Biochemist: The surface this 92-residue minibinder covers is a mostly helical face of a site-specific, adenine-specific DNA methyltransferase.

The target sequence is: MGAGSVFLNTDFSRYILADINNDLISLYNIVKLRTEEYVAEARKLFTPENNHPDVYYQFRTEFNQSQDPFRRALLFLYLNRHGYNGLCRYNLRGEFNVPFWSL

The binder starts as: QSEAEKIIKFLRNPDNFDKNFVEELLALGLDLKYSKDKKEKKKLEKKIEKYMDERLKKIKEYKKKNDEEKEEKDLKELLHLLRLFVFALQDQ

Predicted starting complex, target first:
């Protein structure tokens, strides 16, 4: 185990976990405080038509660009449901980067 | 396939979850989704919220300890709780 490699991987991993933590806490607060509104909008988002790679990557881009916490919370749950193996992963710029899960 | 069946299938996939906790989660979520008594629904909502709060508390503890493996595991579990909670409430 190389000290530099381990520490670099650890720092990278902590950065990714921090991004997951922030988005998950935001999702938690919105679901708890705006429950009925969130559920109604989620029903519109989670449709068979939206289970498609073109829609997935469009929504991923929108998620990474949006500054509206409510919209981000909707898209976060969508991306988790349709992203590869249910992963939550971010690059070093804090952008969600999980590919579409076609199964 | 119904939404309930999809969520059950997802939660019972051994790659996605912690063992005994999943069965308790499923029971609570299904009870919440299919309960017809508004008072009982509120009780079940509060109980699931309590589980979510406890998960978040553990995530914070593991973060302080720099235990990334356990932090990530509990983040996943909180996410699955949130998914189940939203699913269970969609018919209200």
């Amino acid at each position: 185990m190389g000290a530099g490699s381990v520490f670099l991987n650890t720092d990278f991993s902590r950065y990714i976990l921090a991004d997951i933590n922030n988005d998950l806490i935001s999702l938690y607060n919105i679901v708890k405080l705006r429950t009925e509104e969130y559920v109604a909008e989620a029903r519109k988002l989670f449709t068979p038509e939206n289970n498609h790679p073109d829609v997935y990557y469009q929504f991923r881009t929108e998620f990474n660009q949006s500054q509206d916490p409510f919209r981000r919370a909707l898209l976060f749950l969508y991306l988790n449901r349709h992203g590869y193996n249910g992963l939550c992963r971010y690059n070093l710029r804090g952008e969600f980067n999980v590919p579409f899960w076609s199964l | 396939q119904s939404e309930a069946e999809k969520i059950i299938k997802f939660l019972r996939n051994p790659d996605n979850f912690d063992k005994n906790f999943v069965e308790e989660l499923l029971a609570l979520g299904l009870d919440l989704k299919y309960s017809k008594d508004k008072k009982e629904k509120k009780k079940l909502e509060k109980k699931i919220e309590k589980y979510m709060d406890e998960r978040l508390k553990k995530i914070k503890e593991y973060k302080k300890k720099n235990d990334e493996e356990k932090e990530e595991k509990d983040l996943k579990e909180l996410l699955h709780l949130l998914r189940l909670f939203v699913f269970a409430l969609q018919d209200q």

How do they meet?

Structural biologist: Binder helix 4 runs from the target's L17 and N21, across nonpolar L24, V31 and L77, to V39 and R43. Helix 3 covers target I25, Y28 and K32. All structures and binding effects here come from computation, not from laboratory measurement.

Biochemist: Take the start as our parent sequence. Is binder edit Q90N an improvement or a regression?

Structural biologist: A predicted regression. Q90, on helix 4, packs against target V39 and makes a backbone hydrogen bond to R43. Asparagine may be too short here, though the variant has no reliable pose to inspect.

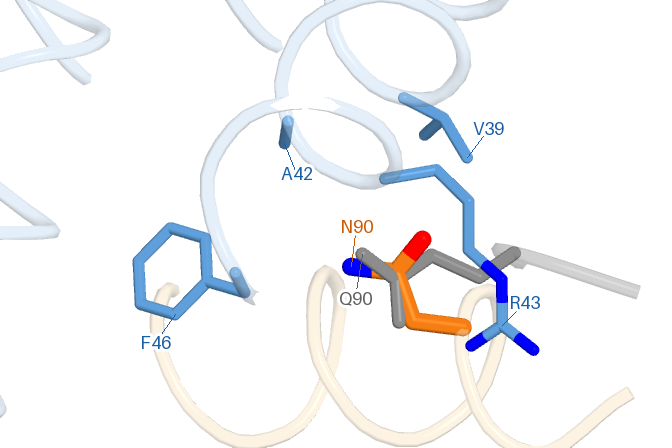
Q90N beside target V39, A42, R43 and F46, with the old side chain gray, the new one orange and target residues blue. In every panel, a dashed line is a polar contact in that particular model; the text follows the consensus of the predictions, so the two can differ.

Biochemist: Suppose Q90K were present. Would the binder be poorer?

Structural biologist: No, it is predicted to be about as good. Lysine keeps the backbone bond and trades target V39 for packing on R43. Its long stem may compensate for bringing a positive charge near arginine.

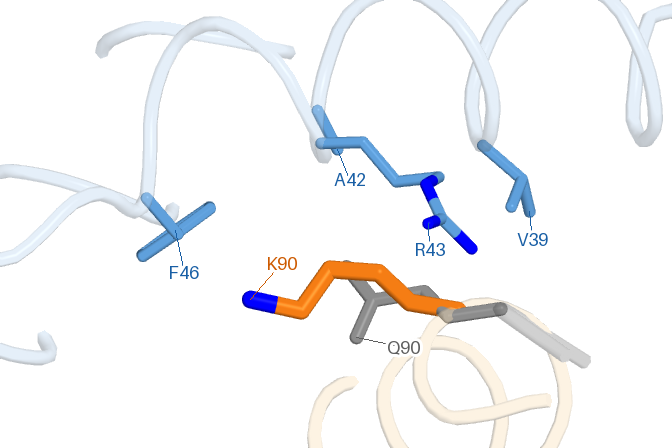
Q90K with target V39, A42, R43 and F46.

Biochemist: Are K63Y, E71D and F85L tolerated together?

Structural biologist: No, predicted affinity falls sharply. In the parent sequence, K63 on helix 3 only grazes target N21. On helix 4, E71 packs on target L17 and hydrogen-bonds to N21, while F85 rests on V31. The variant's placement is uncertain, and no single edit can be blamed.

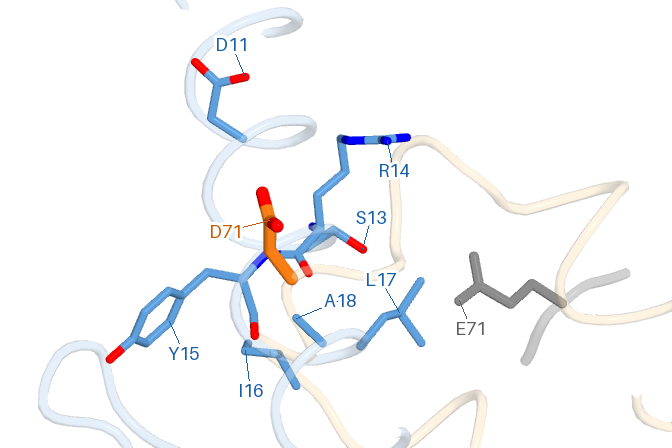
E71D near target R14, L17 and their neighbors, with the variant laid onto the parent sequence's pose.

Biochemist: Does E71K alone help or hurt?

Structural biologist: It hurts badly in the prediction, leaving no trustworthy pose. Lysine reverses the charge and cannot accept a hydrogen bond from target N21, which suggests that glutamate's polar tip matters.

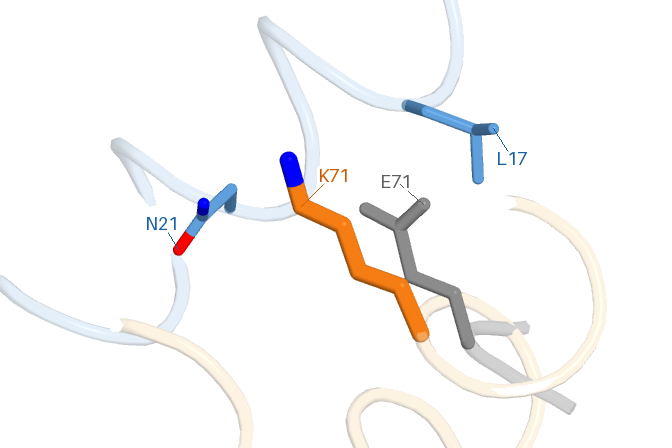
E71K with target L17 and N21.

Biochemist: Would L79M weaken binding?

Structural biologist: Yes, the model expects so. L79 sits midway along helix 4, against target L24 and N80. Flexible methionine may fill that space less firmly, but without a dependable pose this is conjecture.

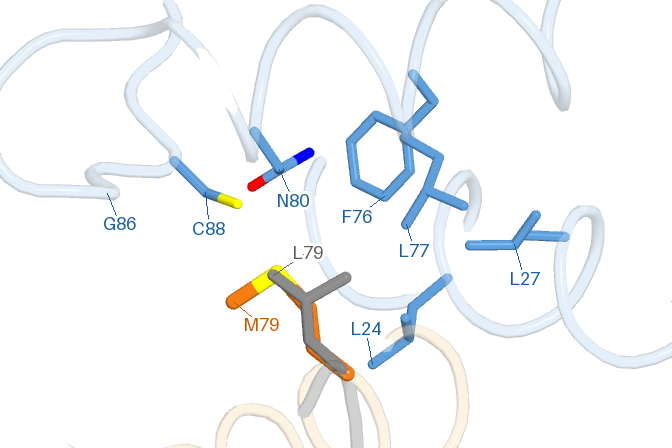
L79M among target L24, L27, F76, L77 and N80.

Biochemist: Can the binder take M52F, R83Y and Q92I without losing affinity?

Structural biologist: No, the computed loss is large. M52 on helix 3 normally meets target Y28, R83 on helix 4 lies against target L77 and R81, and terminal Q92 just brushes R43. The new rings might crowd the interface, but the pose is unresolved and the edits are inseparable.

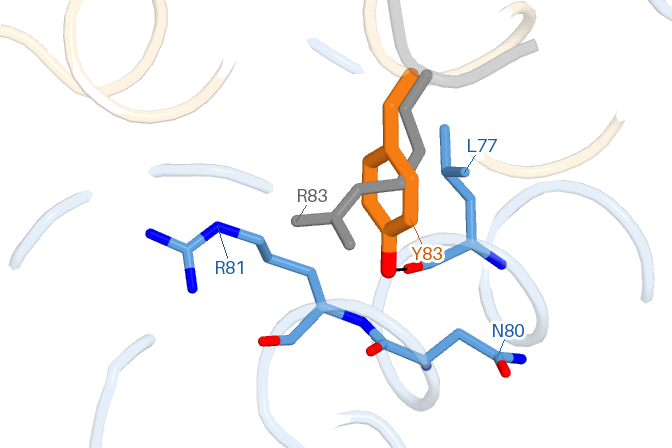
R83Y with target L77, N80 and R81.

Biochemist: Is Q90M a step forward or back?

Structural biologist: A large predicted step forward. Methionine gives up target V39 but packs on A42, R43 and F46, keeping the backbone bond. A long, nonpolar chain seems to suit this patch. Nearby, binder F85 gains target T35, F87 gains F46, and L89 forms a backbone bond to R43. This becomes the parent sequence.

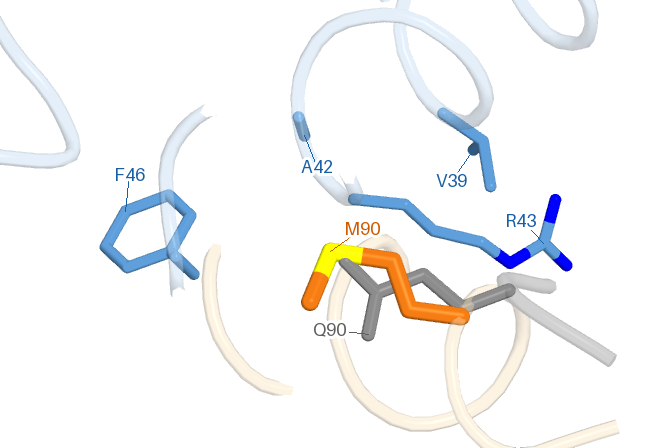
Q90M with target V39, A42, R43 and F46.

Biochemist: Would adding L75S make it a poorer binder?

Structural biologist: No, a better one by prediction, so the edit stays. L75 on helix 4 packs on target N21 and L24, whereas serine hydrogen-bonds to N21. That polar pairing apparently outweighs the lost packing, including binder E72's contact with target L17.

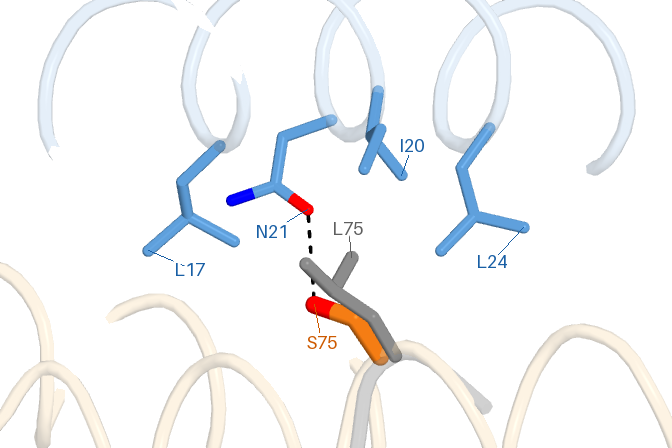
L75S with target L17, I20, N21 and L24.

Biochemist: Does affinity survive E3V, D53E and E71F?

Structural biologist: It is predicted to drop. On helix 1, V3 loses glutamate's salt bridge to target R81. On helix 3, E53 keeps the bridge to target K32 but lacks aspartate's hydrogen bond to Y28. F71 packs on target L17 and N21, but neither it nor S75 now hydrogen-bonds to N21. Binder E68 also loses its bridge to target R14. Any of these could contribute.

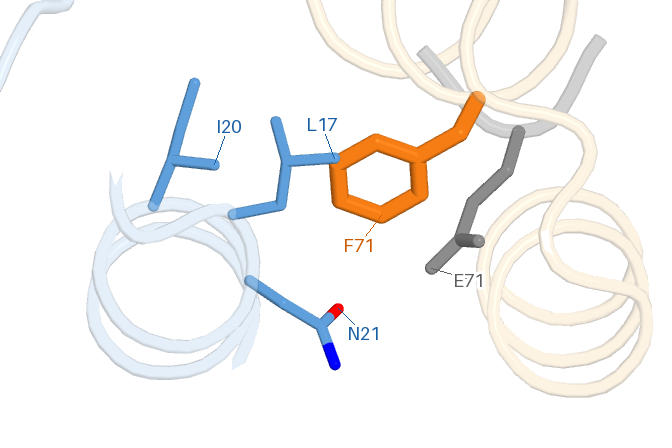
E71F with target L17, I20 and N21.

Biochemist: How does R83Q compare with the parent sequence?

Structural biologist: It is a predicted improvement and is carried forward. Arginine packs on target L77 and R81, but puts like charges close together. Glutamine keeps the L77 contact and probably relieves repulsion. Binder K6 also ceases to crowd R81's charge, while E68 and E72 pick up target R14 and L17, respectively.

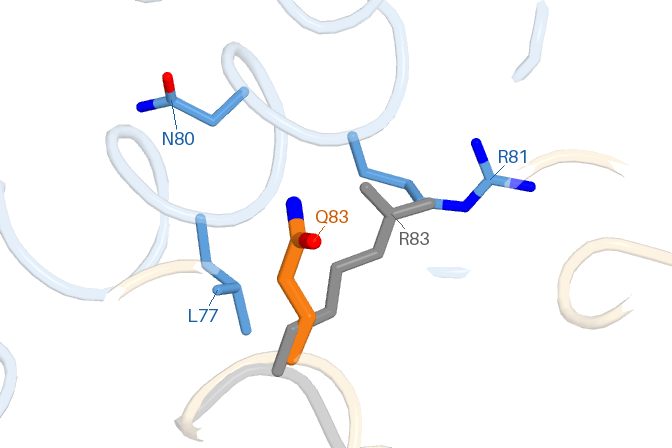
R83Q with target L77, N80 and R81.

Biochemist: Suppose E71F came by itself. Would binding suffer?

Structural biologist: Yes, severely, according to the model. The ring packs on target L17 and N21, but the hydrogen bonds from binder positions 71 and 75 to N21 both disappear, as does E68's packing on target R14. Nonpolar bulk seems a poor substitute for those bonds.

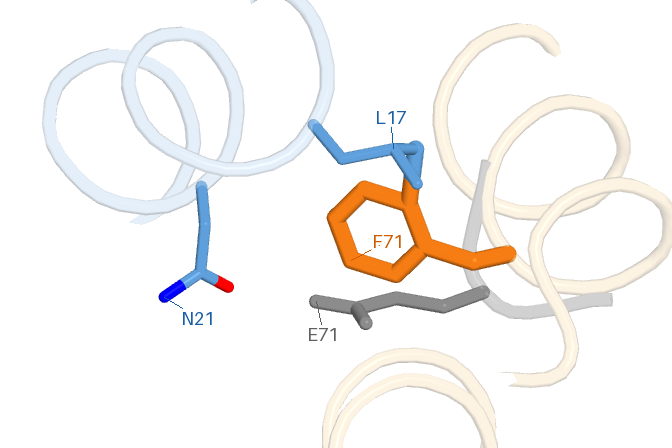
E71F with target L17 and N21.

Biochemist: Is L78Q tolerated?

Structural biologist: No, predicted affinity drops steeply, and no convincing pose emerges. L78 on helix 4 lies against target L24, where a polar amide would plausibly spoil a leucine-to-leucine contact.

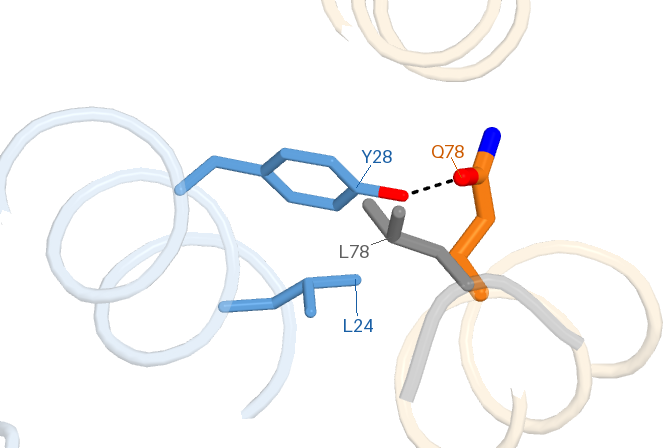
L78Q with target L24 and Y28.

Biochemist: Is M90V a gain or a loss?

Structural biologist: A computed loss. Valine retains the packing and backbone bond with target R43 but misses A42 and F46. Being nonpolar appears insufficient without methionine's reach.

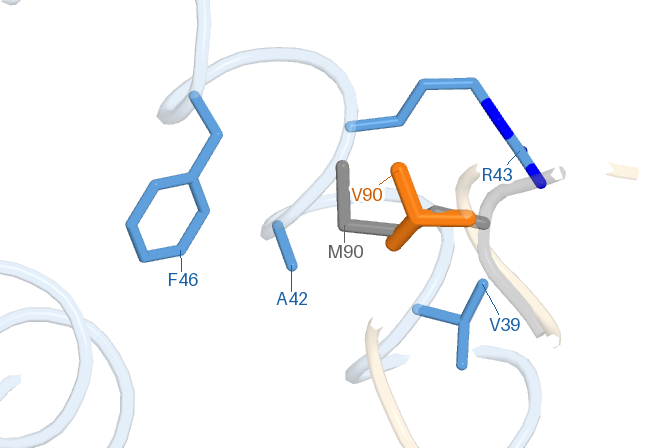
M90V with target V39, A42, R43 and F46.

Biochemist: Would N66G, E71F and Q83N together give a poorer binder?

Structural biologist: Yes, a far poorer one in the prediction. Glycine removes the hydrogen bond from loop residue N66 to target R14, while N83 still touches target L77. Positions 71 and 75 again lose their bonds to target N21. E71F is damaging alone, so the cost of the other edits is unclear.

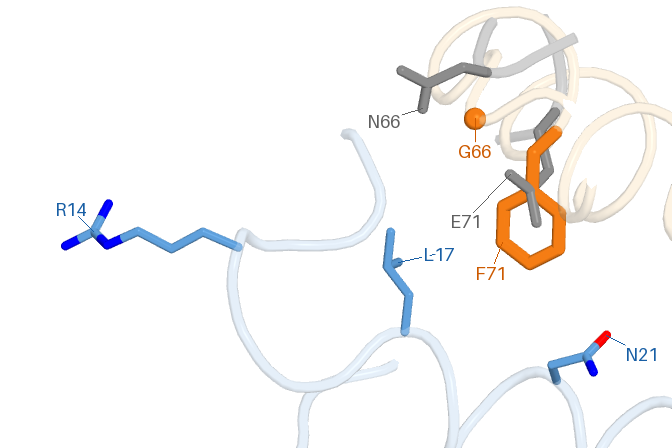
E71F and N66G with target R14, L17 and N21.

Biochemist: Is L79F accommodated without loss of affinity?

Structural biologist: Yes, with predicted affinity about unchanged. Phenylalanine keeps target L24 and N80 and adds L27, F76 and L77. There seems to be room for a ring, though the contacts don't explain why it brings no gain. The parent sequence keeps leucine.

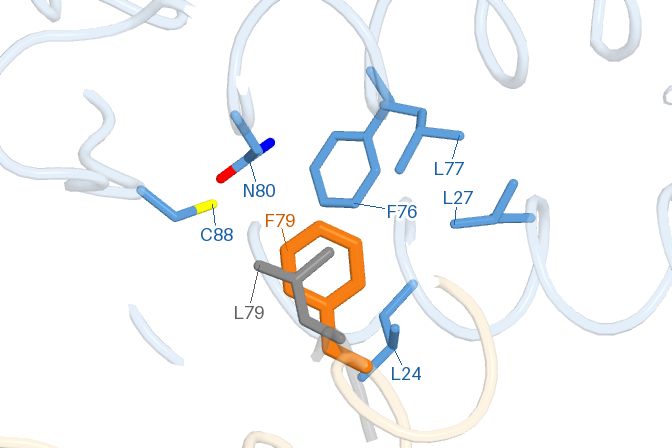
L79F among target L24, L27, F76, L77 and N80.

Biochemist: Do K63H, E68A and F87Q improve on the parent sequence or fall behind it?

Structural biologist: They are predicted to improve on it, and all are kept. Position 63 has no lasting target contact either way. On helix 4, A68 gives up glutamate's hydrogen bond to target S13 and packing on S13 and R14. Q87 replaces ring packing on target F46 and R81 with a hydrogen bond to R81. Binder E49 gains a salt bridge to target K32, and Q83 bonds to target L77's backbone. These polar contacts may help, but no edit can be credited individually.

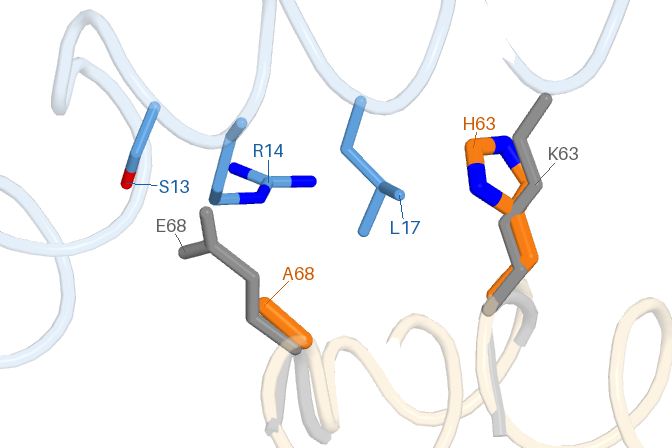
E68A and K63H with target S13, R14 and L17.

Biochemist: If Q83M were added, would binding weaken?

Structural biologist: No, it is expected to stay about level. Glutamine's hydrogen bonds to target R81 and the L77 backbone give way to packing on L77, N80 and R81, apparently an even trade. Q83 stays.

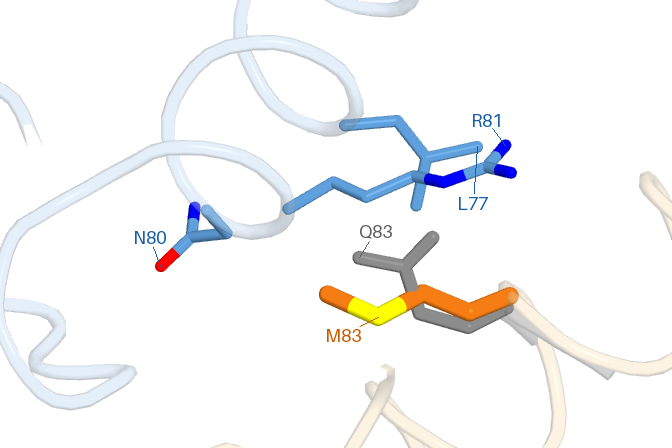
Q83M with target L77, N80 and R81.

Biochemist: Does affinity hold with V86F?

Structural biologist: No, the prediction has it falling. V86 on helix 4 fits against target V31, Y38 and L77. Phenylalanine exchanges V31 for A42 and F46, while binder Q83 loses its hydrogen bonds and binder R12 leaves target G86. The bulk may unsettle its neighbors.

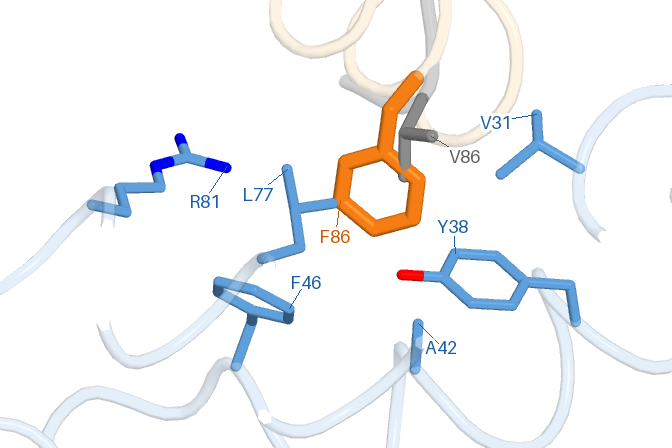
V86F among target V31, Y38, A42, F46, L77 and R81.

Biochemist: Is F85D an improvement or a regression?

Structural biologist: A large predicted regression. Aspartate loses the ring's contact with target V31, as might be expected of a short, charged group facing a nonpolar one. Farther away, binder loop residue R12 stops packing on target N85, G86 and W101.

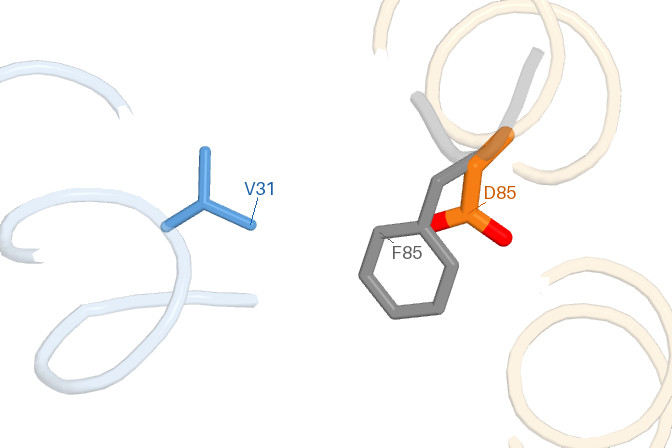
F85D with target V31.

Biochemist: Which design is best overall?

Structural biologist: The one carrying K63H, E68A, L75S, R83Q, F87Q and Q90M. It has a confidently modelled interface and is predicted to bind far better than the start.

Its sequence is: QSEAEKIIKFLRNPDNFDKNFVEELLALGLDLKYSKDKKEKKKLEKKIEKYMDERLKKIKEYHKKNDAEKEEKDSKELLHLLQLFVQALMDQ

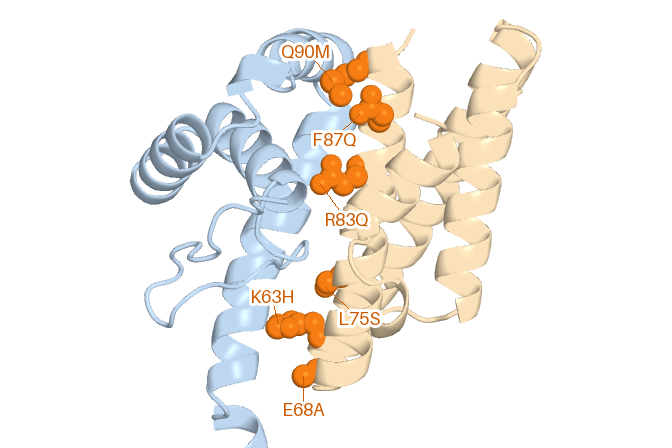
The final complex, with the target pale blue, the binder pale orange and side chains that differ from the start as orange spheres.

Biochemist: So what does this target want from a binder?

Structural biologist: The predictions favor a helix with a nonpolar middle: L78 against target L24, leucine or phenylalanine at 79, F85 against target V31, and compact V86 beside target Y38 and L77. At one end, they favor long, nonpolar M90 reaching target A42 and F46. At the other, they favor polar E71 and S75 hydrogen-bonding to target N21. Near target R81, position 83 does best with neutral glutamine or methionine. Helix 3's contacts with target Y28 and K32 persist, though no variant isolates their value.

The predictions argue against lysine or phenylalanine at 71, glutamine at 78, methionine at 79, arginine at 83, aspartate at 85, a bulky ring at 86 and short side chains at 90.